# Antibody Fv designs against Deferribacterales thiamine-phosphate synthase

Target, thiamine-phosphate synthase (residues unprefixed): MCSKYRQKISHYLKLYLILETDMLKIPLEEFIPQVVSGGVTAIQLRDKKLTAKQRYENGLKIKEFIKDKDIMITVNDRLDLALALEIDAIHVGVKDIPPYVIKELYPDILVGYSCNNFEDLEVAEKSKVSYIGVGPAFLTSTKDDLRPLIGPDGIKEIISKTDIPSVAIGGINLQNCHQLVDTGVKGVAVSSEICRSPNPYETAKKFREFFP

Starting Fv (heavy chain H:, light chain L:, each numbered sequentially): VH: EVQLQESGPSLVKPSQTLSLTCSVTGDSVTDEAWSWIRKFPGNKLEYMGYISSSGKTLYHPSLKSRISITRDTSKNQYYLQLNSVTTEDTATYYCASLLGDVWGAGTTVTVSS VL: DIVLTQSPATLSVTPGDSVSLSCRASQSIGTNLHWYQQKSHESPRLLIKYASTLESGIPSRFSGSGSGTDFTLSINSVETEDFGMYFCQQIYTQIITFGGGTKLEIK

Predicted complex (target, then binder):
């Protein structure tokens, strides 16, 4: 089964929510409809601090909330969760199961890959991943990894060496997002600025205006 | 409202370890990244390092061998430890949020025999 | 390290004057530059973030401009409470650095 997201991947990268449910200021059942209505095009189930069971249960709720919407849903890291949730898209980084292994085991699953440098890009190209997340773009208080900050210029340089659809990630907020518009990315991946927002609809809408 | 307050000794002898505490109120120490910044005589500011919301640290390379930033989530505090101080470490020490929107009042530390 | 060079080191003005303070970066930093004010016996206060965004609660007589390597803090009609030190800070790299400061003093 080929992932249905492949034909429109550049659309799904326009506003890519990285979901951390422990950051939310309103209930999940109110949050998801607001960000979708605001213009979110993809949701990554991240929640690294939660148990596998908690991530599974949240995943089921989110799938129900978006079942009639054209939203890409991805699972971070955990291939087993993606399979259990029947989600046909996964995002992995340098410390996770290599993307070429995932593609060999499950050829139809859509794979996204995190790129910080050209060695990461080489892995992404050889594995024929469907998209890359490129960053970190900006300094952020909420990042779990301390990978070298590459900035908008570093992102532009990595993207110049590939045709793979790209999304910028790391430290993106409403004040710095404009610096990413001319890098060649298809959109931005955002976590805390949306997750912690008291008005997720308006915040998502403002982000989406950078990548209409 | 987030507030930061430094505490610790005002006088430390050369070769000793400087230990400072930042008490955080109005936010959890795990919800943001928190930094230590110092101001030398002559009004020069130095960003010493920070601890991220996940507990990972980044230090200025010139201090890397001597500095440690840690936190205690149960006390809602984070700490500076600077080993092997010299008179050149005499400064006003500030705790602050990573991106600089909240600062403590600062504490002056003199390193003198 | 990215070096931030502030000029002038001291600026003497009369209240009511309009002034501009310069910060120059040793390499392009986009708009990843903040401005701080530090009055005597106070901690630094964030004035401008990302080169041009006025921080909440800061008077509108303060403004920031610039991108790349050249940045300006402008104060339209300096008031007596504005005298003190002004610092720029870059947040483009993980090794965060400050400029050397400009002292704004009464003429």
């Amino acid at each position: 089964m080929c992932s249905k997201y492949r034909q429109k991947i550049s659309h799904y990268l326009k506003l890519y929510l990285i979901l951390e449910t422990d950051m939310l200021k309103i209930p999940l059942e109110e949050f998801i409809p607001q960000v979708v209505s605001g213009g979110v095009t993809a949701i990554q189930l991240r929640d690294k601090k939660l148990t596998a069971k908690q991530r599974y249960e949240n995943g089921l709720k989110i799938k129900e909330f978006i079942k009639d919407k054209d939203i890409m849903i991805t699972v971070n890291d955990r291939l087993d969760l993606a399979l259990a949730l029947e989600i046909d898209a996964i995002h992995v980084g340098v410390k996770d199961i290599p993307p070429y292994v995932i593609k060999e085991l499950y050829p139809d699953i859509l794979v996204g890959y995190s790129c910080n440098n050209f060695e990461d890009l080489e892995v992404a190209e050889k594995s024929k991943v469907s998209y890359i997340g490129v960053g970190p773009a900006f300094l952020t208080s909420t990042k779990d990894d301390l990978r070298p900050l590459i900035g908008p210029d570093g992102i532009k340089e990595i993207i110049s060496k590939t045709d793979i659809p790209s999304v910028a990630i790391g430290g993106i907020n409403l004040q710095n997002c404009h610096q990413l518009v001319d890098t060649g990315v298809k959109g931005v991946a955002v976590s805390s600025e949306i997750c912690r927002s008291p008005n997720p609809y308006e915040t998502a809408k403002k982000f989406r205006e950078f990548f209409p | 409202e987030v507030q930061l307050q430094e505490s610790g000794p005002s006088l430390v002898k050369p070769s000793q370890t400087l230990s400072l505490t930042c008490s955080v109120t109005g936010d959890s120490v795990t919800d943001e990244a928190w930094s230590w910044i110092r101001k030398f005589p002559g009004n020069k500011l130095e960003y010493m390092g920070y601890i991220s919301s996940s507990g990972k640290t980044l230090y200025h390379p010139s201090l890397k061998s001597r500095i440690s930033i840690t936190r205690d989530t149960s006390k809602n505090q984070y700490y500076l430890q600077l080993n092997s101080v010299t008179t050149e470490d005499t400064a006003t020490y500030y705790c602050a949020s990573l991106l600089g929107d909240v600062w403590g009042a600062g504490t002056t530390v003199t390193v003198s025999s | 390290d990215i070096v931030l060079t502030q000029s002038p080191a001291t600026l003497s003005v009369t209240p009511g004057d309009s002034v501009s303070l310069s910060c120059r970066a040793s390499q392009s930093i986009g708009t990843n530059l903040h401005w701080y004010q530090q009055k005597s016996h106070e901690s630094p206060r964030l004035l401008i973030k990302y080169a041009s965004t006025l921080e909440s609660g800061i008077p509108s007589r303060f403004s920031g401009s610039g991108s790349g390597t050249d940045f300006t803090l402008s104060i339209n009609s300096v008031e007596t409470e504005d005298f003190g030190m002004y610092f720029c800070q870059q947040i483009y790299t993980q090794i965060i650095t400050f400029g050397g400061g400009t002292k704004l003093e009464i003429k």

Every structure, gain, loss and neutral effect described here was computed rather than measured.

## The light-chain loops and CDR-H2

Variant L:p.Asn32Asp, scored against the target, showed a large predicted loss in affinity. In CDR-L1, L:Asn32 had rested against Phe138 and hydrogen-bonded to Gln179, and the variant could not be placed reliably. Aspartate keeps the shape but trades a hydrogen-bond donor for a negative charge, probably costly beside an aromatic ring.

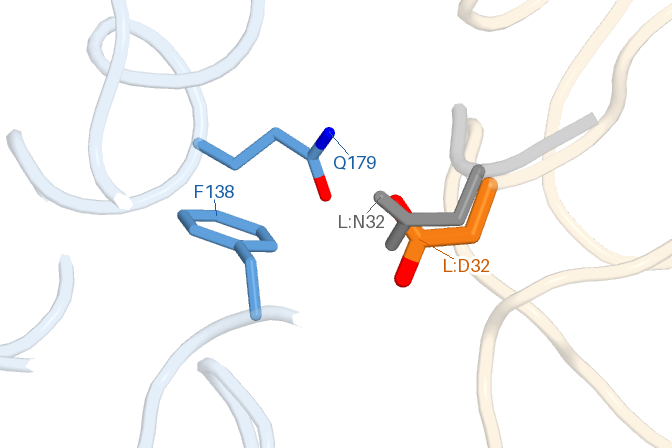
L:p.Asn32Asp overlaid on the baseline pose near Phe138 and Gln179, with the old side chain gray, the new one orange and target residues blue. Throughout, dashed lines are the polar contacts of just the one model drawn; a bond that most other predictions lack is treated as absent in the text.

L:p.Thr93Ile yielded a binder predicted to grip the target far less firmly than the baseline, still the starting Fv. L:Thr93 in CDR-L3 had only grazed Leu149, yet isoleucine left the binding mode uncertain. So slight a contact does not explain the loss, although the hydroxyl may have supported the loop.

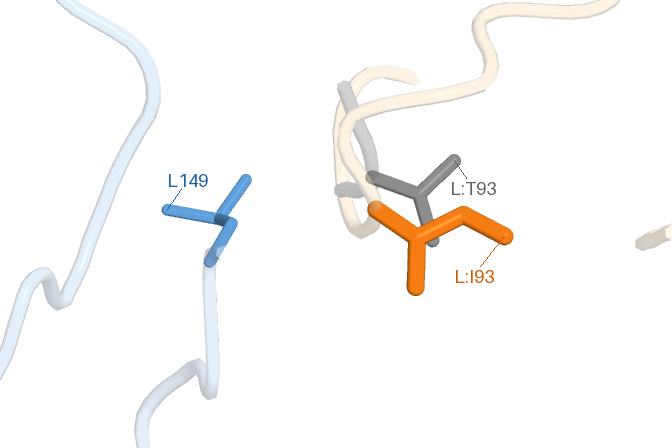
L:p.Thr93Ile beside target Leu149.

For the binder carrying H:p.Tyr50Lys and L:p.Tyr92Trp, modelled association was strongly disfavored relative to the baseline. H:Tyr50 in CDR-H2 had brushed Leu139 and Leu146, and L:Tyr92 in CDR-L3 had brushed Leu149, Pro152 and Asp153. No dependable complex emerged. A charge near the leucines or a bulkier ring could have been responsible, but the design did not separate them.

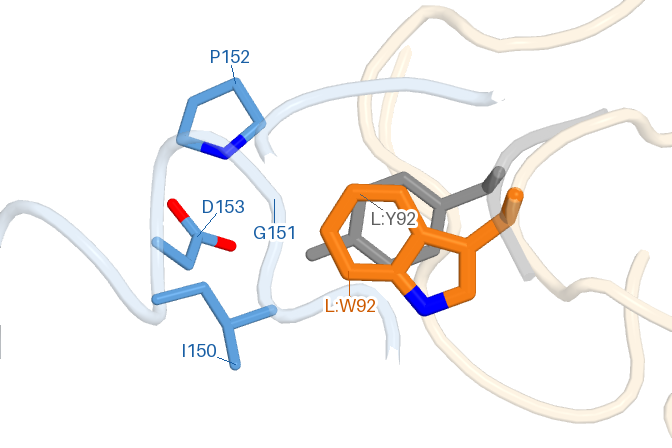
L:p.Tyr92Trp with target Ile150, Gly151, Pro152 and Asp153.

## The heavy chain at the Leu139–Leu146 loop

Variant H:p.Leu98Tyr showed a large drop in computed affinity. H:Leu98 in CDR-H3 had sat against Leu139 and Ser141, whereas the tyrosine design had no convincing placement. A longer, rigid ring with a polar tip plausibly did not fit where leucine met leucine.

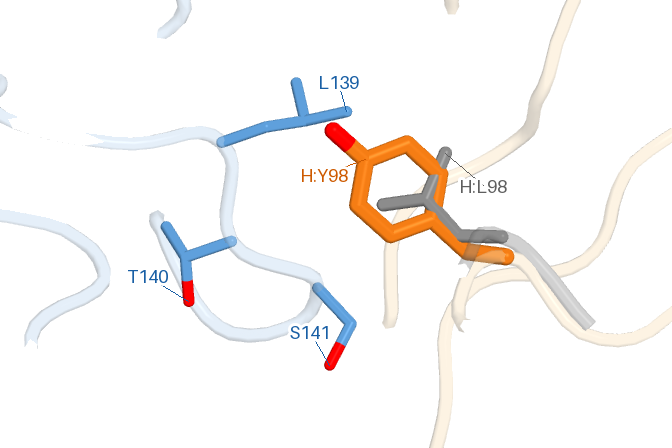
H:p.Leu98Tyr overlaid on the baseline pose beside target Leu139, Thr140 and Ser141.

H:p.Lys56Arg with L:p.Thr93Val gave a binder expected to hold the target much less firmly. H:Lys56 in CDR-H2 had formed a salt bridge with Asp145 and lain against Leu146, while L:Thr93 had skimmed Leu149. The new complex was too uncertain to interpret. Arginine preserves the charge, and valine removes the same hydroxyl as isoleucine did, so suspicion fell on L:Val93, without proof.

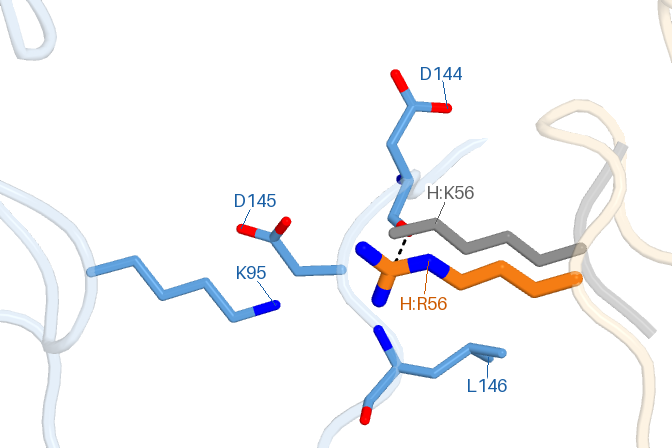
H:p.Lys56Arg with target Lys95, Asp144, Asp145 and Leu146.

## CDR-L2 and CDR-H1

With L:p.Thr53Gln, predicted association was heavily disfavored against the baseline. L:Thr53 in CDR-L2 had nestled against Gln175, and the variant lacked a trustworthy pose. Glutamine is also polar, but longer and more flexible, which suggested that threonine's compact shape mattered.

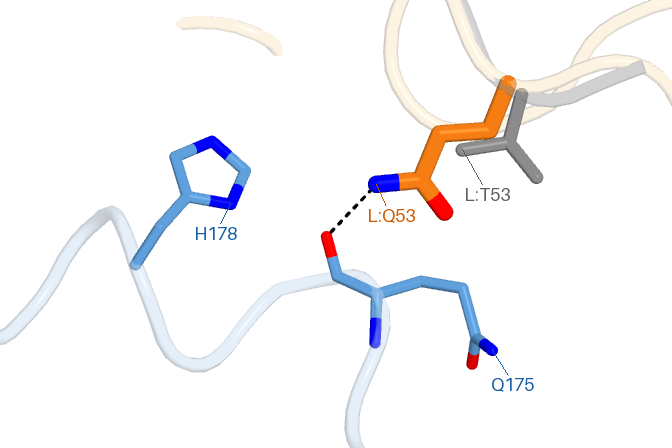
L:p.Thr53Gln near target Gln175 and His178.

The variant combining L:p.Tyr50Ser and L:p.Thr53Ile scored as a large predicted loss in affinity. L:Tyr50 had covered Gln175 and Asn176, with L:Thr53 also touching Gln175. Where the altered binder sat was unresolved. Serine removed a broad ring and isoleucine put a larger hydrophobic group beside an amide, and either might have spoiled the fit.

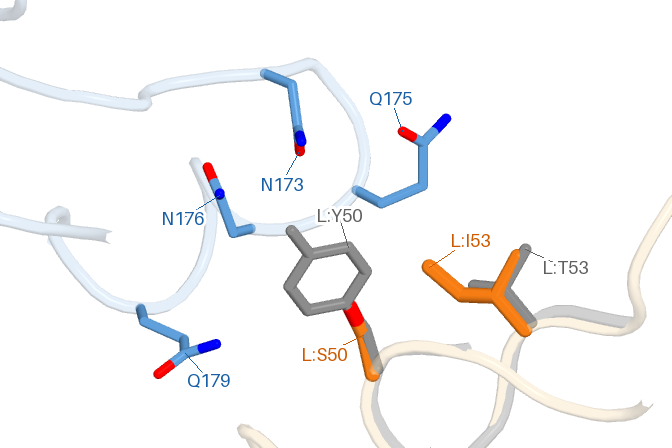
L:p.Tyr50Ser and L:p.Thr53Ile overlaid on the baseline pose near target Asn173, Gln175, Asn176 and Gln179.

H:p.Asp31Phe produced a binder modelled to grip about as firmly as the baseline. H:Asp31 in CDR-H1 had made no consistent target contact, and the phenylalanine hydrogen-bonded to Arg196 through its own backbone. That bond does not require a ring, so the added bulk apparently contributed little. The mutation was not kept.

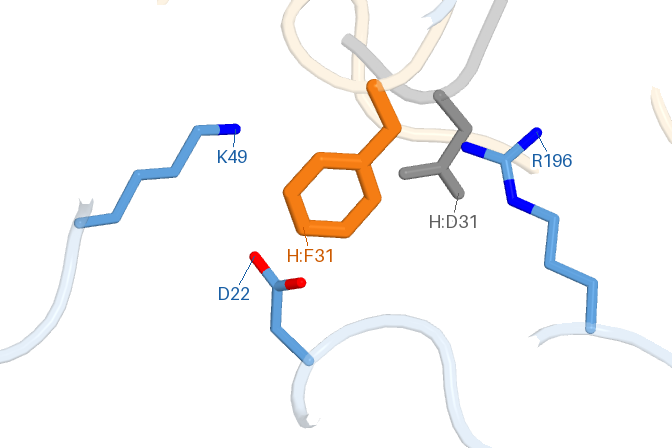
H:p.Asp31Phe with target Asp22, Lys49 and Arg196.

For the binder carrying L:p.Tyr50Ile, computed association was far less favorable than for the baseline. Replacing the ring that lay over Gln175 and Asn176 was enough on its own to leave the pose in doubt. This amide-rich patch seemed to need a flat face or a hydroxyl at tyrosine's reach, which neither isoleucine nor serine supplies.

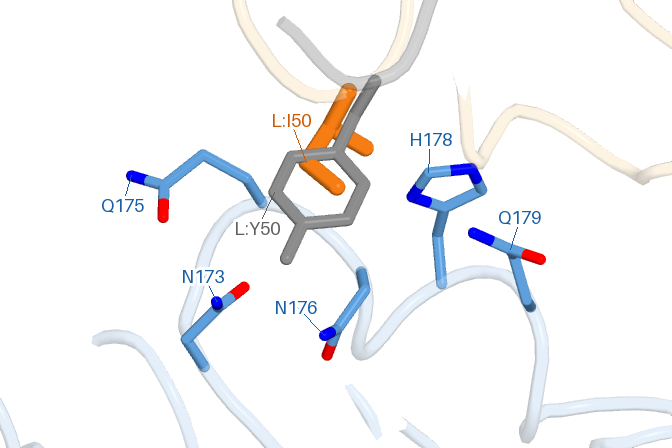
L:p.Tyr50Ile among target Asn173, Gln175, Asn176, His178 and Gln179.

## Along the Leu139–Asp153 stretch

Variant H:p.Leu98Tyr with L:p.Gln94Ile showed a steep predicted loss in affinity. H:Leu98 had contacted Leu139 and Ser141, while L:Gln94 in CDR-L3 had leaned on Leu149 and hydrogen-bonded to its backbone. No credible arrangement replaced these contacts. Isoleucine's side chain cannot make that bond, but H:Tyr98 alone had already been very damaging, so the effect of L:Ile94 remained unknown.

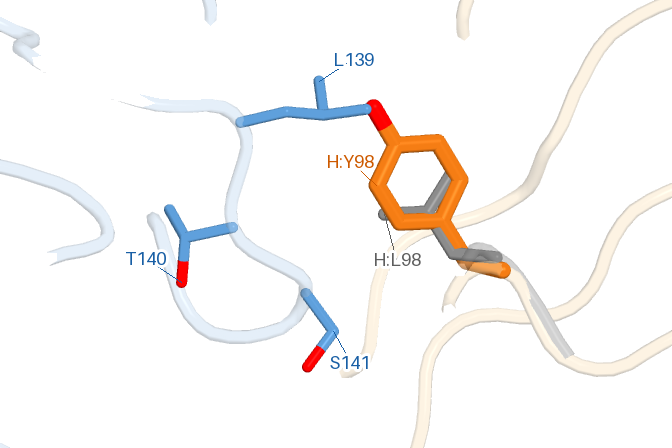
H:p.Leu98Tyr from the double mutant, overlaid on the baseline pose near target Leu139, Thr140 and Ser141.

H:p.Lys56Asn yielded a binder expected to hold on about as firmly as the baseline. Asparagine gave up the Asp145 salt bridge, kept the Leu146 contact and hydrogen-bonded to the Asp144 backbone. L:Tyr50 also gained a hydrogen bond to Asn176. The positive charge therefore looked dispensable, perhaps because the new bonds compensated, and the baseline stayed unchanged.

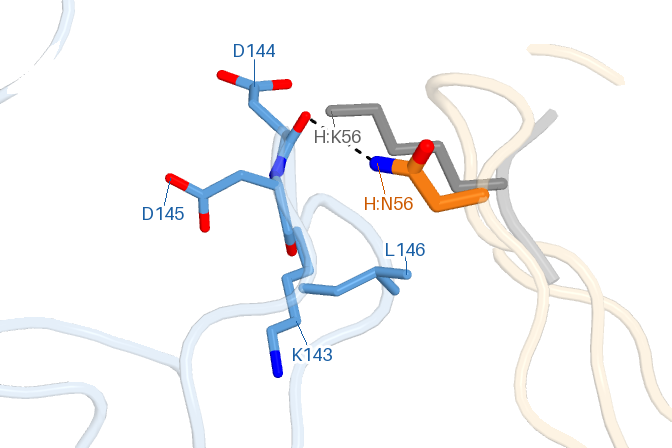
H:p.Lys56Asn beside target Lys143, Asp144, Asp145 and Leu146.

For the binder carrying L:p.Tyr92Ser, predicted association was favored over the baseline. The tyrosine had lightly touched Leu149, Pro152 and Asp153, whereas serine only skimmed Leu149. No new contact explained the gain. Removing a poorly used ring may have eased crowding, consistent with the earlier tryptophan design, although that carried a second mutation. This became the baseline.

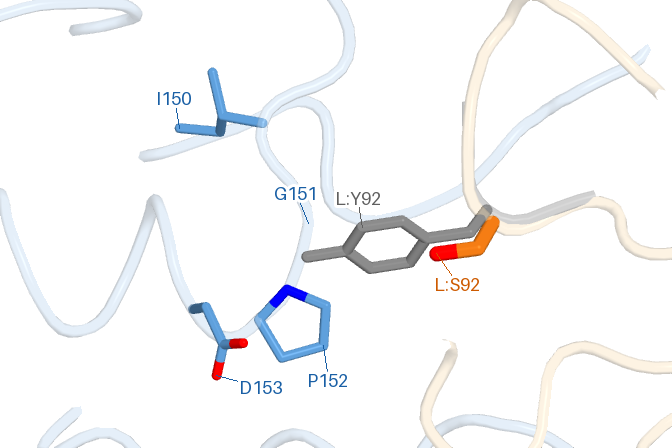
L:p.Tyr92Ser with target Ile150, Gly151, Pro152 and Asp153.

## Around Phe138, Ser141 and Gln179

Variant L:p.Asn32Leu, scored against the target, showed a large computed loss in affinity. The pose shifted, and leucine met Leu149, Ile150 and Gly151 in place of asparagine's partners, Phe138 and Gln179. L:Thr31 lost its hydrogen bonds to His178 and Gln179, and L:Tyr50 lost its bond to Asn173.

New packing of H:Tyr50 on Leu146, H:Leu99 on Leu139 and L:Tyr50 on Phe138 did not make up the difference. Together with the aspartate result, this suggested that a neutral amide at L:32 kept the light chain aligned.

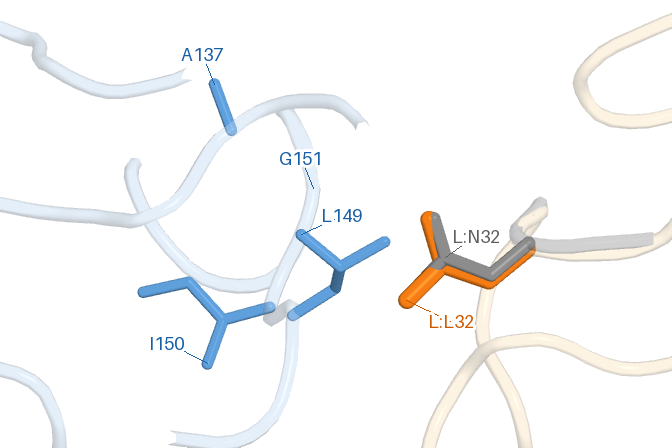
L:p.Asn32Leu, with the baseline binder overlaid on the new pose, near target Ala137, Leu149, Ile150 and Gly151.

L:p.Ile96Pro gave a binder predicted to grip more firmly than the baseline. Both residues at this CDR-L3 position lay against Leu139, so the contact changes were elsewhere. H:Asp31 gained a salt bridge with Lys49, H:Leu99 reached Leu139, and H:Ser53 moved its hydrogen bond from the Ser141 backbone to that of Lys143. L:Gln94 stopped packing against Leu149.

Proline restricts the backbone while remaining nonpolar, and may have set the loop so that the heavy chain seated better. It joined L:Ser92 in the baseline.

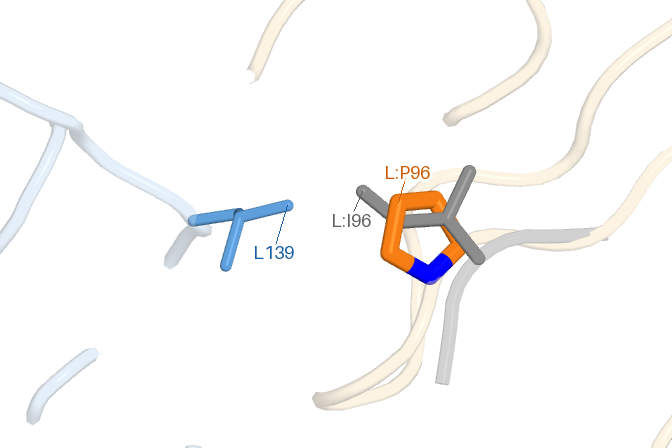
L:p.Ile96Pro against target Leu139.

With H:p.Ala33Val and H:p.Ser52Val, modelled association was favored over the baseline. In CDR-H1, H:Ala33 had touched Ser141. Valine kept that contact, reached Lys143 and made a main-chain hydrogen bond with Ser141. In CDR-H2, H:Ser52 had lacked a regular partner, whereas valine fitted against Lys143, Asp144 and Leu146.

H:Ser53 added a main-chain bond with Lys143, and L:Gln94 exchanged its bond to the Leu149 backbone for bonds to Lys143 and the Leu146 backbone. H:Ser54 no longer packed against Asp144, nor H:Leu98 against Ser141. The small branched side chains probably filled space along the target loop, though neither could be credited alone. Both were carried forward.

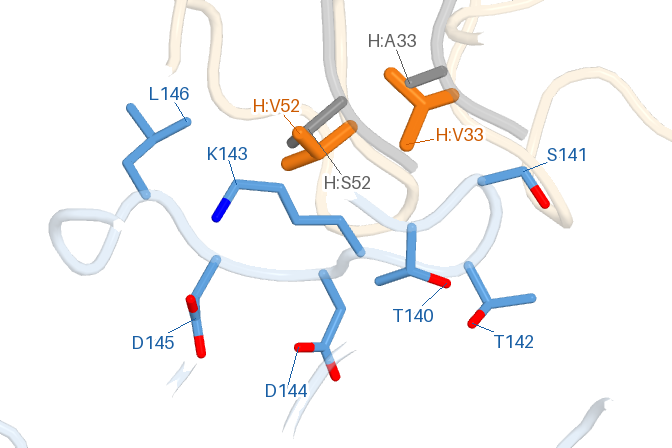
H:p.Ala33Val and H:p.Ser52Val along target Thr140 to Leu146.

Variant L:p.Gly30Ser showed essentially no change in predicted affinity. Glycine in CDR-L1 had scarcely reached Gln179, while serine both touched it and hydrogen-bonded to it. L:Thr31 and L:Asn32 already engaged Gln179, so another partner may have added little. The baseline kept its glycine.

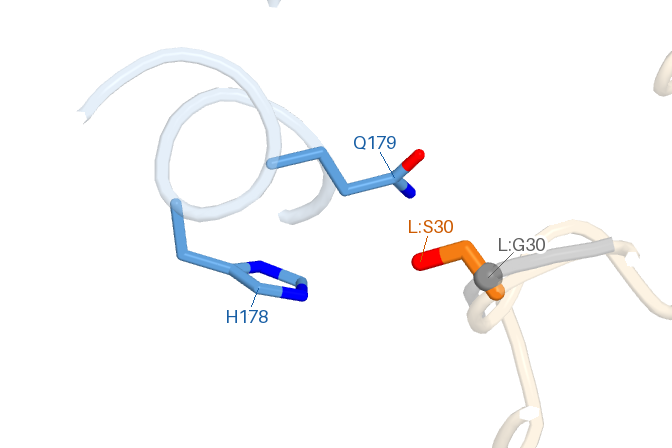
L:p.Gly30Ser near target His178 and Gln179.

## The interface as a whole

The best design carried L:p.Tyr92Ser, L:p.Ile96Pro, H:p.Ala33Val and H:p.Ser52Val. It had a confidently modelled interface and was predicted to bind far better than the starting Fv.

Final sequence: VH: EVQLQESGPSLVKPSQTLSLTCSVTGDSVTDEVWSWIRKFPGNKLEYMGYIVSSGKTLYHPSLKSRISITRDTSKNQYYLQLNSVTTEDTATYYCASLLGDVWGAGTTVTVSS VL: DIVLTQSPATLSVTPGDSVSLSCRASQSIGTNLHWYQQKSHESPRLLIKYASTLESGIPSRFSGSGSGTDFTLSINSVETEDFGMYFCQQISTQIPTFGGGTKLEIK

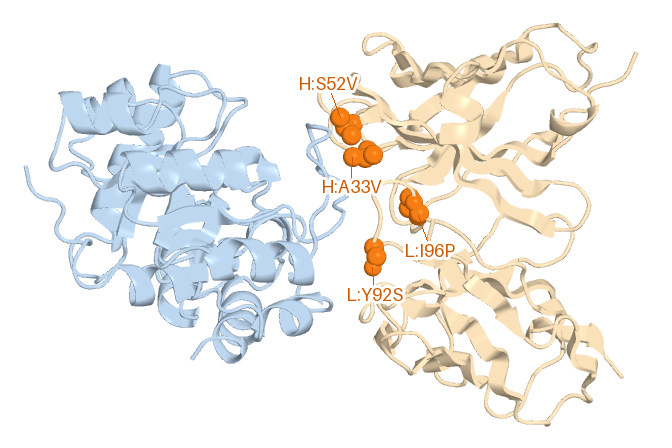
The final complex, with the target pale blue, the binder pale orange and side chains that differ from the start as orange spheres.

The predictions favored compact nonpolar residues along the target's Leu139–Leu146 loop: H:Leu98, H:Leu99 and L:Pro96 around Leu139, and the H:Val33 and H:Val52 pair against Ser141, Lys143 and Leu146. Polar H:Ser53, H:Ser54 and L:Gln94 bonded to the loop's backbone. At the edge, H:Asp31 and H:Glu32 paired with Lys49 and Arg196. H:56 tolerated asparagine, and its lysine ended up near the like-charged Lys95.

On the Asn173–Gln179 patch, the predictions favored keeping the starting chemistry: a neutral amide at L:32 between Phe138 and Gln179, tyrosine at L:50 and threonine at L:53, with L:Thr31 bonding to His178 and Gln179. In CDR-L3, they preferred a small serine at L:92 and threonine at L:93. They argued against tyrosine at H:98, an acidic or hydrophobic residue at L:32, removal of the L:50 ring, a longer side chain at L:53 and a purely hydrophobic one at L:93.